The target was a DNA-binding protein of the MmcQ/YjbR family.

Target sequence: MTRQAKHGLSAAQLDALCGHWPGVSRDTKWGVDRVFSVGSKMFAVMPSDGSEGGRLSCKVADQRFLELTDQPGIIPAPYLARAHWISIVEPQRFATAELEAFVLDAYTLVRAKLTKKLQAALGPLPTVKARK

Starting minibinder, 66 residues: MTYEEFKARFESMSVRELRRLAKELARNAPDFGISSAEDVDRVPPYMLIDELIEHFADEEEARAAQ

In silico complex, binder last:
Amino acid sequence: MTRQAKHGLSAAQLDALCGHWPGVSRDTKWGVDRVFSVGSKMFAVMPSDGSEGGRLSCKVADQRFLELTDQPGIIPAPYLARAHWISIVEPQRFATAELEAFVLDAYTLVRAKLTKKLQAALGPLPTVKARK
Amino acid sequence: MTYEEFKARFESMSVRELRRLAKELARNAPDFGISSAEDVDRVPPYMLIDELIEHFADEEEARAAQ
């Protein structure tokens, strides 16, 4: 990792990470929520103005939900807990690479539920550069 | 129907209609991602739409598999 010990993930970093991924669209909803979607289904949300330290909410695998929500700084996402979304409310507890992996996993999970035709049109899955 | 077609349908509905539908599903559909009808009025409408898309797309897929 060329960026040793970096923590958290800003709205600008999230945009740079996933804004170019196949099929991704971004929109500001409800005044302040920056919503990232693939194929018209959302996979990640954070405040557009950087408020509250950049809380990041995203879809997680069903089998990881309980394990993740037991960790300090992660709670079940308000209103979306039954859909197995988490909210990372203290992102500074996590290396930036860990947060980037959460976002890639969320994109991958949601994309995998799209129609086969749409998935084929999107091409190969992206990777996270500068991994260690 | 594609997710895009479902989204367009739900985006054409009023917030009042969306909430009524989501409350019915929260009470009666065990697979619906919002489980508390009492909370529906507090849920941002874009989240209601995302959950409605998932629910009806899953229902359509299940029917097609018969």
């Amino acid at each position: 990792m060329t960026r040793q010990a970096k923590h958290g993930l800003s709205a600008a970093q999230l945009d740079a990470l996933c804004g170019h991924w196949p099929g991704v669209s971004r929109d500001t909803k409800w005044g302040v929520d920056r919503v990232f979607s693939v194929g018209s289904k959302m996979f990640a949300v954070m405040p557009s103005d950087g408020s509250e330290g950049g809380r990041l909410s995203c879809k997680v695998a069903d089998q990881r939900f309980l394990e993740l929500t037991d960790q300090p700084g992660i709670i079940p996402a308000p209103y979306l807990a039954r859909a197995h979304w988490i909210s990372i409310v203290e992102p500074q507890r996590f290396a930036t690479a860990e947060l980037e992996a959460f976002v890639l996993d969320a994109y991958t999970l949601v994309r995998a539920k799209l129609t086969k035709k749409l998935q084929a049109a999107l091409g190969p899955l992206p990777t996270v550069k500068a991994r260690k | 129907m594609t997710y895009e077609e479902f989204k367009a349908r739900f985006e054409s509905m009023s917030v009042r209609e969306l909430r009524r539908l989501a409350k019915e599903l929260a009470r009666n559909a065990p697979d619906f991602g919002i489980s508390s009808a009492e909370d529906v009025d507090r849920v941002p409408p874009y989240m209601l739409i995302d959950e409605l898309i998932e629910h009806f797309a899953d229902e359509e897929e299940a029917r097609a598999a018969q």

The site on the target combined nonpolar and aromatic residues (Trp30, Val35, Met42, Tyr79, Leu80) with charged ones (Asp33, Lys41, Arg82, Lys113). All structures and binding outcomes described here were computed, not measured. Each step made substitutions in the parent, the best binder so far.

## Step 1: Asp50Glu

Asp50, in binder helix 4, formed a salt bridge with target Lys41 and a hydrogen bond to the Met42 backbone. With Asp50Glu, predicted target engagement fell below the parent's. No reliable binding pose emerged. Since the charge was conserved, the extra methylene probably spoiled a closely fitted geometry.

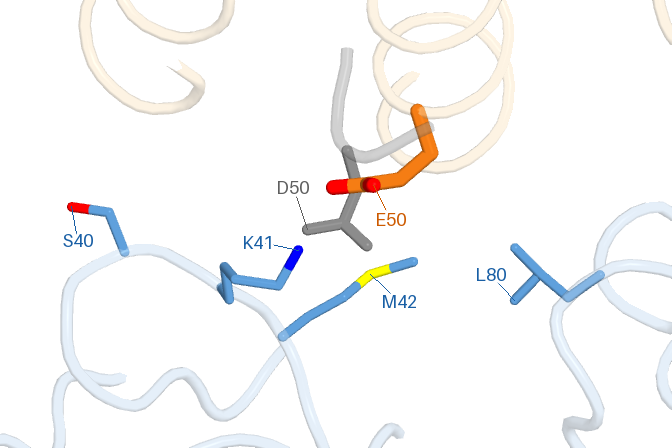
Asp50Glu near target Lys41 and Met42, with the old side chain gray, the new one orange and target residues blue. Each close-up shows one of several predicted models, with close polar atoms joined by dashes; the text counts only contacts that most of the models share.

## Step 2: Pro30Ile and Ser35Ala

Both binder loop residues met target Arg82, Pro30 through a backbone hydrogen bond and Ser35 by packing. The pair seemed to enhance predicted affinity and was carried forward. Ile30 kept the bond, Ala35 only grazed Arg82, and binder Tyr3 gained contacts with target Thr115 and Leu118, although some packing was lost elsewhere. Neither substitution could be credited alone.

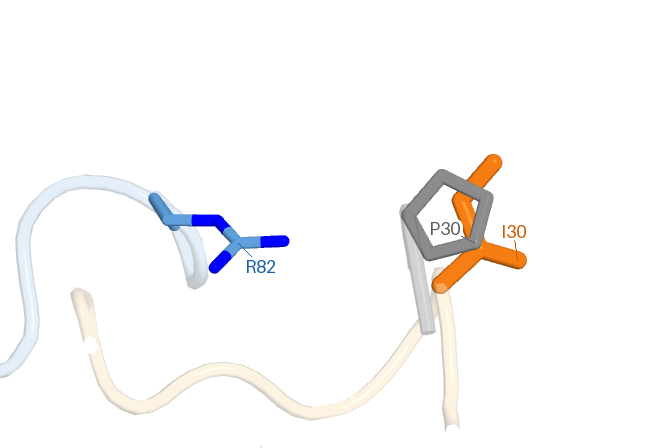
Pro30Ile beside target Arg82.

## Step 3: Glu11His

Glu11, in binder helix 1, paired with target Lys29 but lay near the like-charged Asp27. Per the model, Glu11His probably lowered affinity, and the parent was retained. Histidine hydrogen-bonded to both residues and touched target Trp30, which apparently did not repay the lost salt bridge.

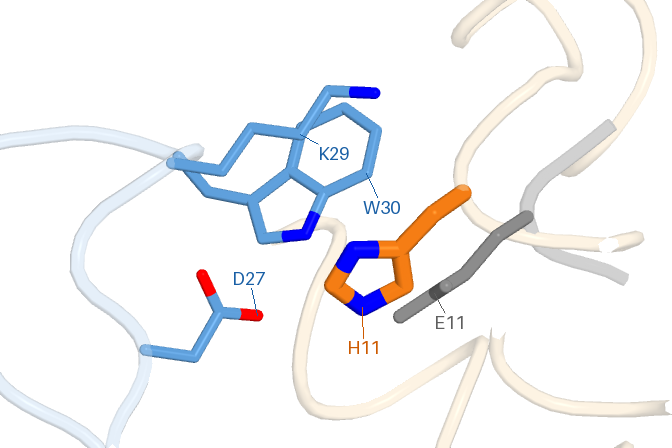
Glu11His with target Asp27, Lys29 and Trp30.

## Step 4: Lys7Gln

Lys7, in binder helix 1, rested against target Ser40. Predicted engagement after Lys7Gln was comparable to that of the parent, which stayed in place. Glutamine added a hydrogen bond to Ser40, perhaps worth little in competition with water.

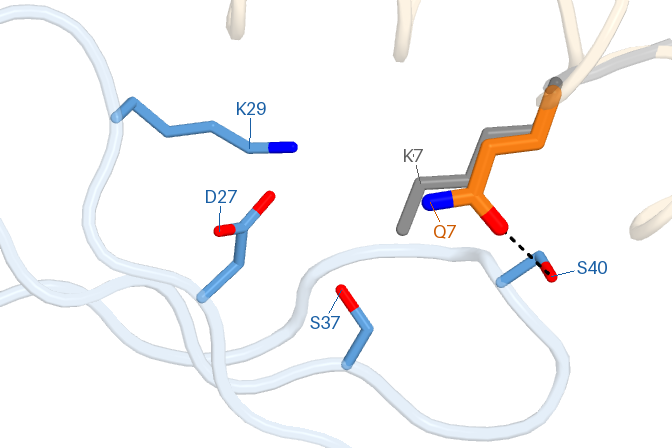
Lys7Gln near target Ser37 and Ser40.

## Step 5: Arg42His and Asp50Phe

Arg42, in binder helix 3, lay against target Tyr79, while binder Asp50 held target Lys41 and Met42. The substitutions appeared to diminish modelled affinity and were dropped. His42 scarcely reached Tyr79. Phe50 contacted target Met42, Leu80 and Ala83, but this nonpolar packing may have been a poor exchange for aspartate's polar bonds.

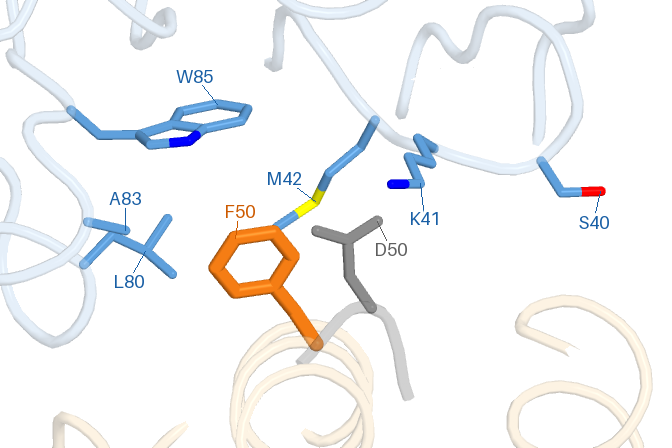
Asp50Phe among target Lys41, Met42, Leu80 and Ala83.

## Step 6: Tyr3Asp, Ile34Thr and Tyr46Ile

In the binder, Tyr3 of helix 1 touched target Lys41, Leu114, Thr115 and Leu118, and loop residue Ile34 brushed target Tyr79. Tyr46 of helix 4 sat among target Trp30, Val35, Met42 and Val45, hydrogen-bonding to Asp33. The model indicated much lower affinity for the variant, which was discarded. It could not be placed with confidence, possibly because two aromatic contacts had gone at once.

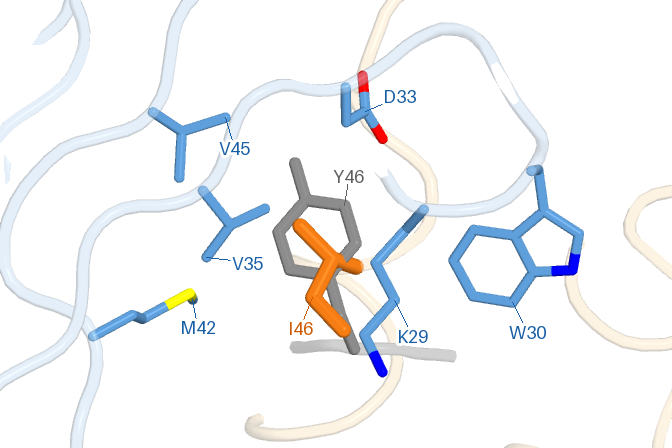
Tyr46Ile among target Trp30, Asp33, Val35 and Met42.

## Step 7: Tyr46Lys

Tyr46Lys changed only the binder tyrosine lying between target Trp30, Asp33 and Met42. Predicted engagement was greatly reduced, and the parent stood. No dependable pose was found. Lysine could in principle pair with Asp33, so this largely nonpolar patch probably needed the ring as well as a polar tip.

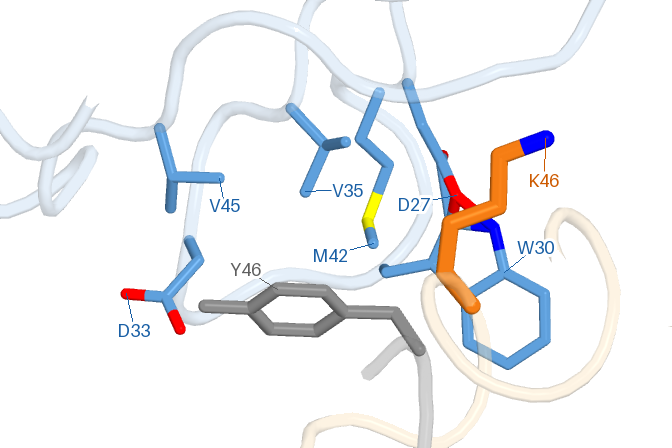
Tyr46Lys with target Trp30, Asp33, Met42 and Val45.

## Step 8: Pro44Lys

Pro44, in the binder loop before helix 4, leaned on target Tyr79. Pro44Lys seemed to enhance computed affinity, giving a new parent. Lysine lay along target Trp30 and formed a salt bridge with Asp33, while binder Met47 gained contact with target Trp85. The added charge pair was a likely source of the gain.

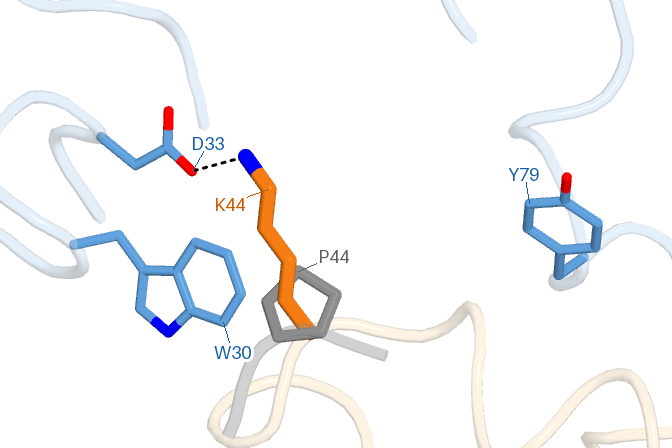
Pro44Lys with target Trp30, Asp33 and Tyr79.

## Step 9: Asp39Ala, Lys44Pro and His55Tyr

Asp39, in binder helix 3, touched target Tyr79, binder Lys44 paired with target Asp33, and His55 of helix 4 had no stable partner. According to the model, the three substitutions lowered affinity sharply, and none was kept. Ala39 nearly lost Tyr79, Pro44 returned to it, and Tyr55 remained unengaged. Undoing step 8 probably explained part of the decline.

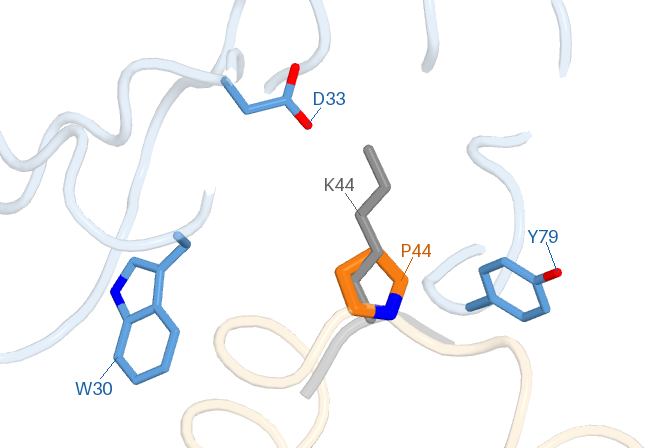
Lys44Pro near target Trp30, Asp33 and Tyr79.

## Step 10: Lys7Asn and Val43Lys

Binder Lys7 now only skimmed target Ser40, and loop residue Val43 lay against target Tyr79. The substitutions left predicted engagement far below the parent's and were set aside. Asn7 contacted Ser40 and Lys43 bonded to the Tyr79 backbone, but binder Ile30 and Phe32 lost their backbone hydrogen bonds to target Arg82. The local gains may have displaced that loop.

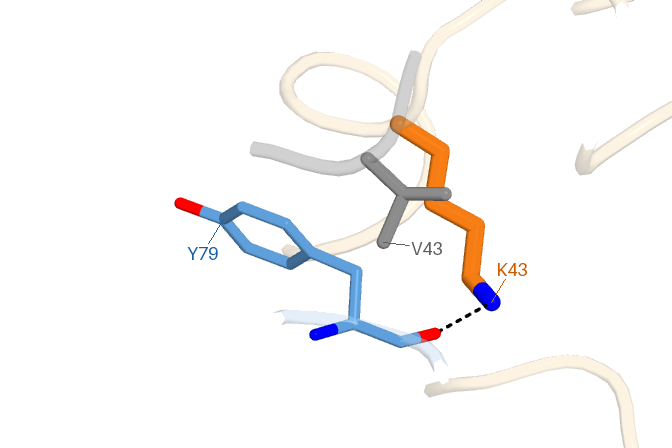
Val43Lys beside target Tyr79.

## Step 11: Glu4Phe and Phe32Tyr

Glu4, in binder helix 1, made marginal contact with target Ser40, and the backbone of binder loop residue Phe32 bonded to target Arg82. The pair appeared to diminish predicted affinity severely and was rejected. Without a trustworthy pose, the contacts offered no explanation.

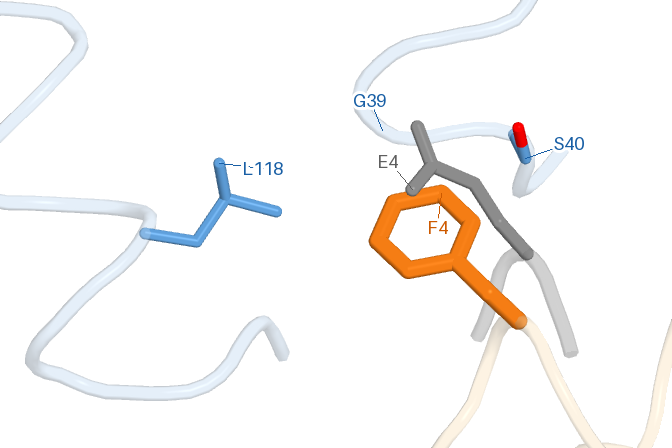
Glu4Phe near target Gly39, Ser40 and Leu118.

## Step 12: Ile30Asp, Arg42His and Lys44Gln

Binder Ile30 and Arg42 hydrogen-bonded to target Arg82 and Tyr79, respectively, and binder Lys44 engaged target Trp30 and Asp33. Per the model, the combination probably boosted affinity, and it became the parent. Asp30 kept the backbone bond, His42 retained only packing against Tyr79, and Gln44 made no lasting contact. These contacts did not explain the gain, although an acidic residue near Arg82 may have been electrostatically favorable.

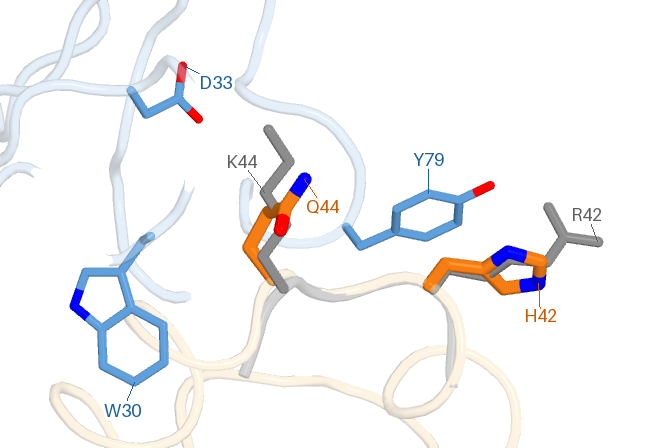
Arg42His and Lys44Gln with target Trp30, Asp33 and Tyr79.

## Step 13: Phe32Glu, Ala35Trp and Tyr46Glu

In the binder loop, Phe32 bonded to target Arg82 and Ala35 grazed it, while Tyr46 of helix 4 filled the patch beside target Asp33. Predicted engagement dropped steeply with these substitutions, leaving the parent unchanged. No credible pose remained. Glu46 would plausibly both lose the ring's packing and repel Asp33, though its effect was not isolated.

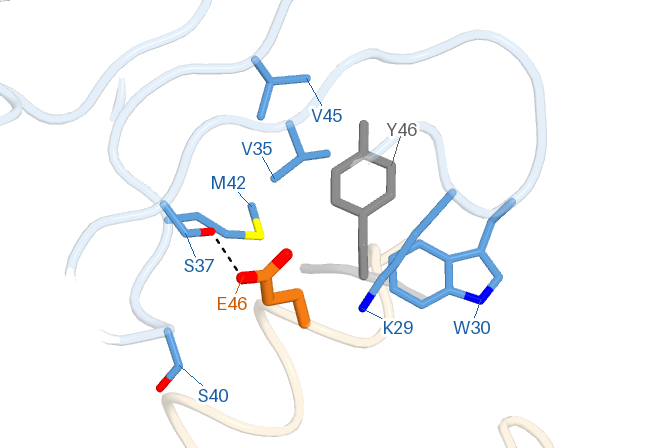
Tyr46Glu among target Trp30, Val35, Met42 and Val45.

## Step 14: Val43Asp

Binder loop residue Val43 by now touched target Tyr79 only lightly. Val43Asp seemed to diminish modelled affinity greatly and was not retained. No reliable pose was obtained, and so slight a contact hardly explained the loss. Valine may instead have supported the turn into helix 4, a role poorly suited to a charged group.

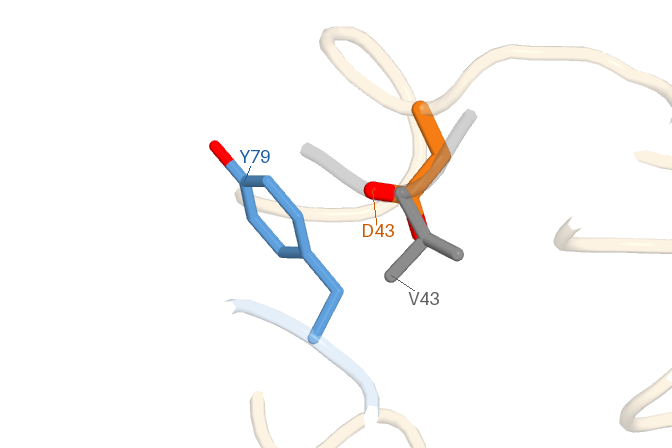
Val43Asp beside target Tyr79.

## Step 15: Tyr3Asn and Gln44Lys

Binder Tyr3 lay against target Lys41, Leu114, Thr115 and Leu118, whereas binder Gln44 had no steady partner. The model suggested that the pair raised affinity, and both substitutions were carried forward. Asn3 touched only Lys41, and Lys44 restored the salt bridge to target Asp33. As in step 8, that bridge may have helped, but the two contributions were not separated.

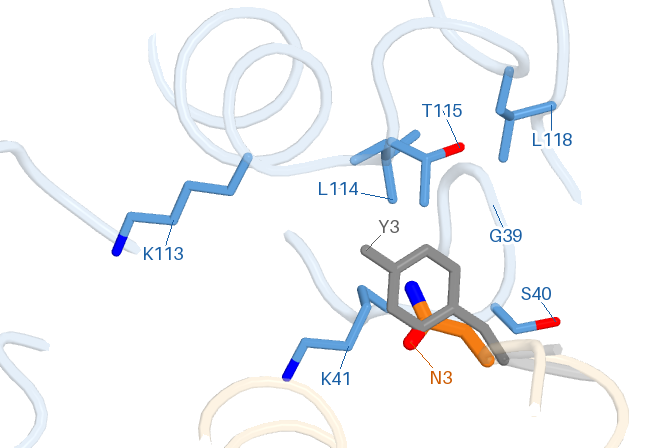
Tyr3Asn near target Lys41, Leu114, Thr115 and Leu118.

## Step 16: Gly33Ala, Met47Phe and Asp50Leu

Binder loop residue Gly33 skirted target Tyr79, Leu80, Arg82 and Ala83. In binder helix 4, Met47 nestled against target Met42, Leu80 and Trp85, and Asp50 bonded to target Lys41 and Met42. The variant's predicted engagement was far weaker, so the parent was kept. Ala33 gained a backbone bond to target Ala81, but Phe47 lost Met42, Leu50 made only nonpolar contacts, and binder Asp30 released Arg82. Losing the polar bonds of Asp50 was again a likely contributor.

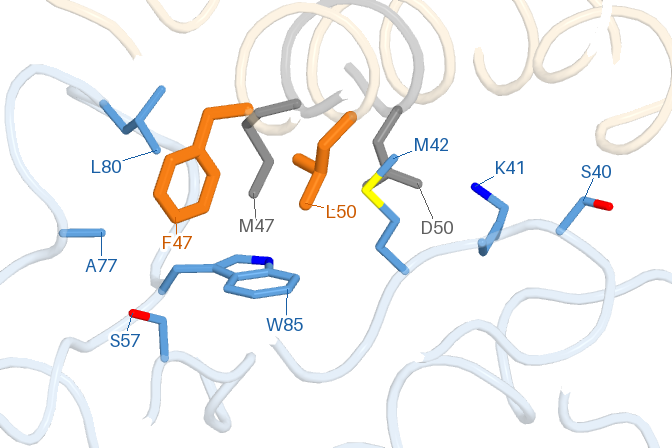
Met47Phe and Asp50Leu among target Lys41, Met42, Leu80 and Trp85.

## The resulting design

The best design came from step 15. It carried Tyr3Asn, Pro30Asp, Ser35Ala, Arg42His and Pro44Lys, and was predicted to bind far better than the start, with a confidently modelled interface.

Final sequence: MTNEEFKARFESMSVRELRRLAKELARNADDFGIASAEDVDHVKPYMLIDELIEHFADEEEARAAQ

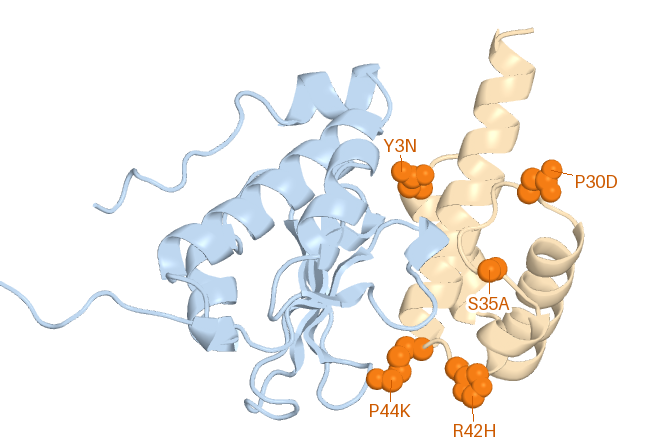
The final complex, with the target pale blue, the binder pale orange and side chains differing from the start as orange spheres.

The predictions favored an interface carried by binder helix 4. Tyr46 supplied a ring for the patch around target Trp30 and Met42, and a hydroxyl for Asp33. Binder Met47 offered a flexible nonpolar chain to target Leu80 and Trp85. The short acid Asp50 paired with target Lys41, supported by binder Glu54, which also reached target Lys113.

Around this core, the model favored lysine over proline at binder position 44, valine at 43, and a loop presenting the backbone of residues 30 and 32 to target Arg82. Binder position 3 did not require a ring, and position 11 did better with glutamate than histidine opposite target Lys29. The predictions argued against a charge at binder position 43 or 46, and against lengthening Asp50 or trading its polar bonds for hydrophobic bulk.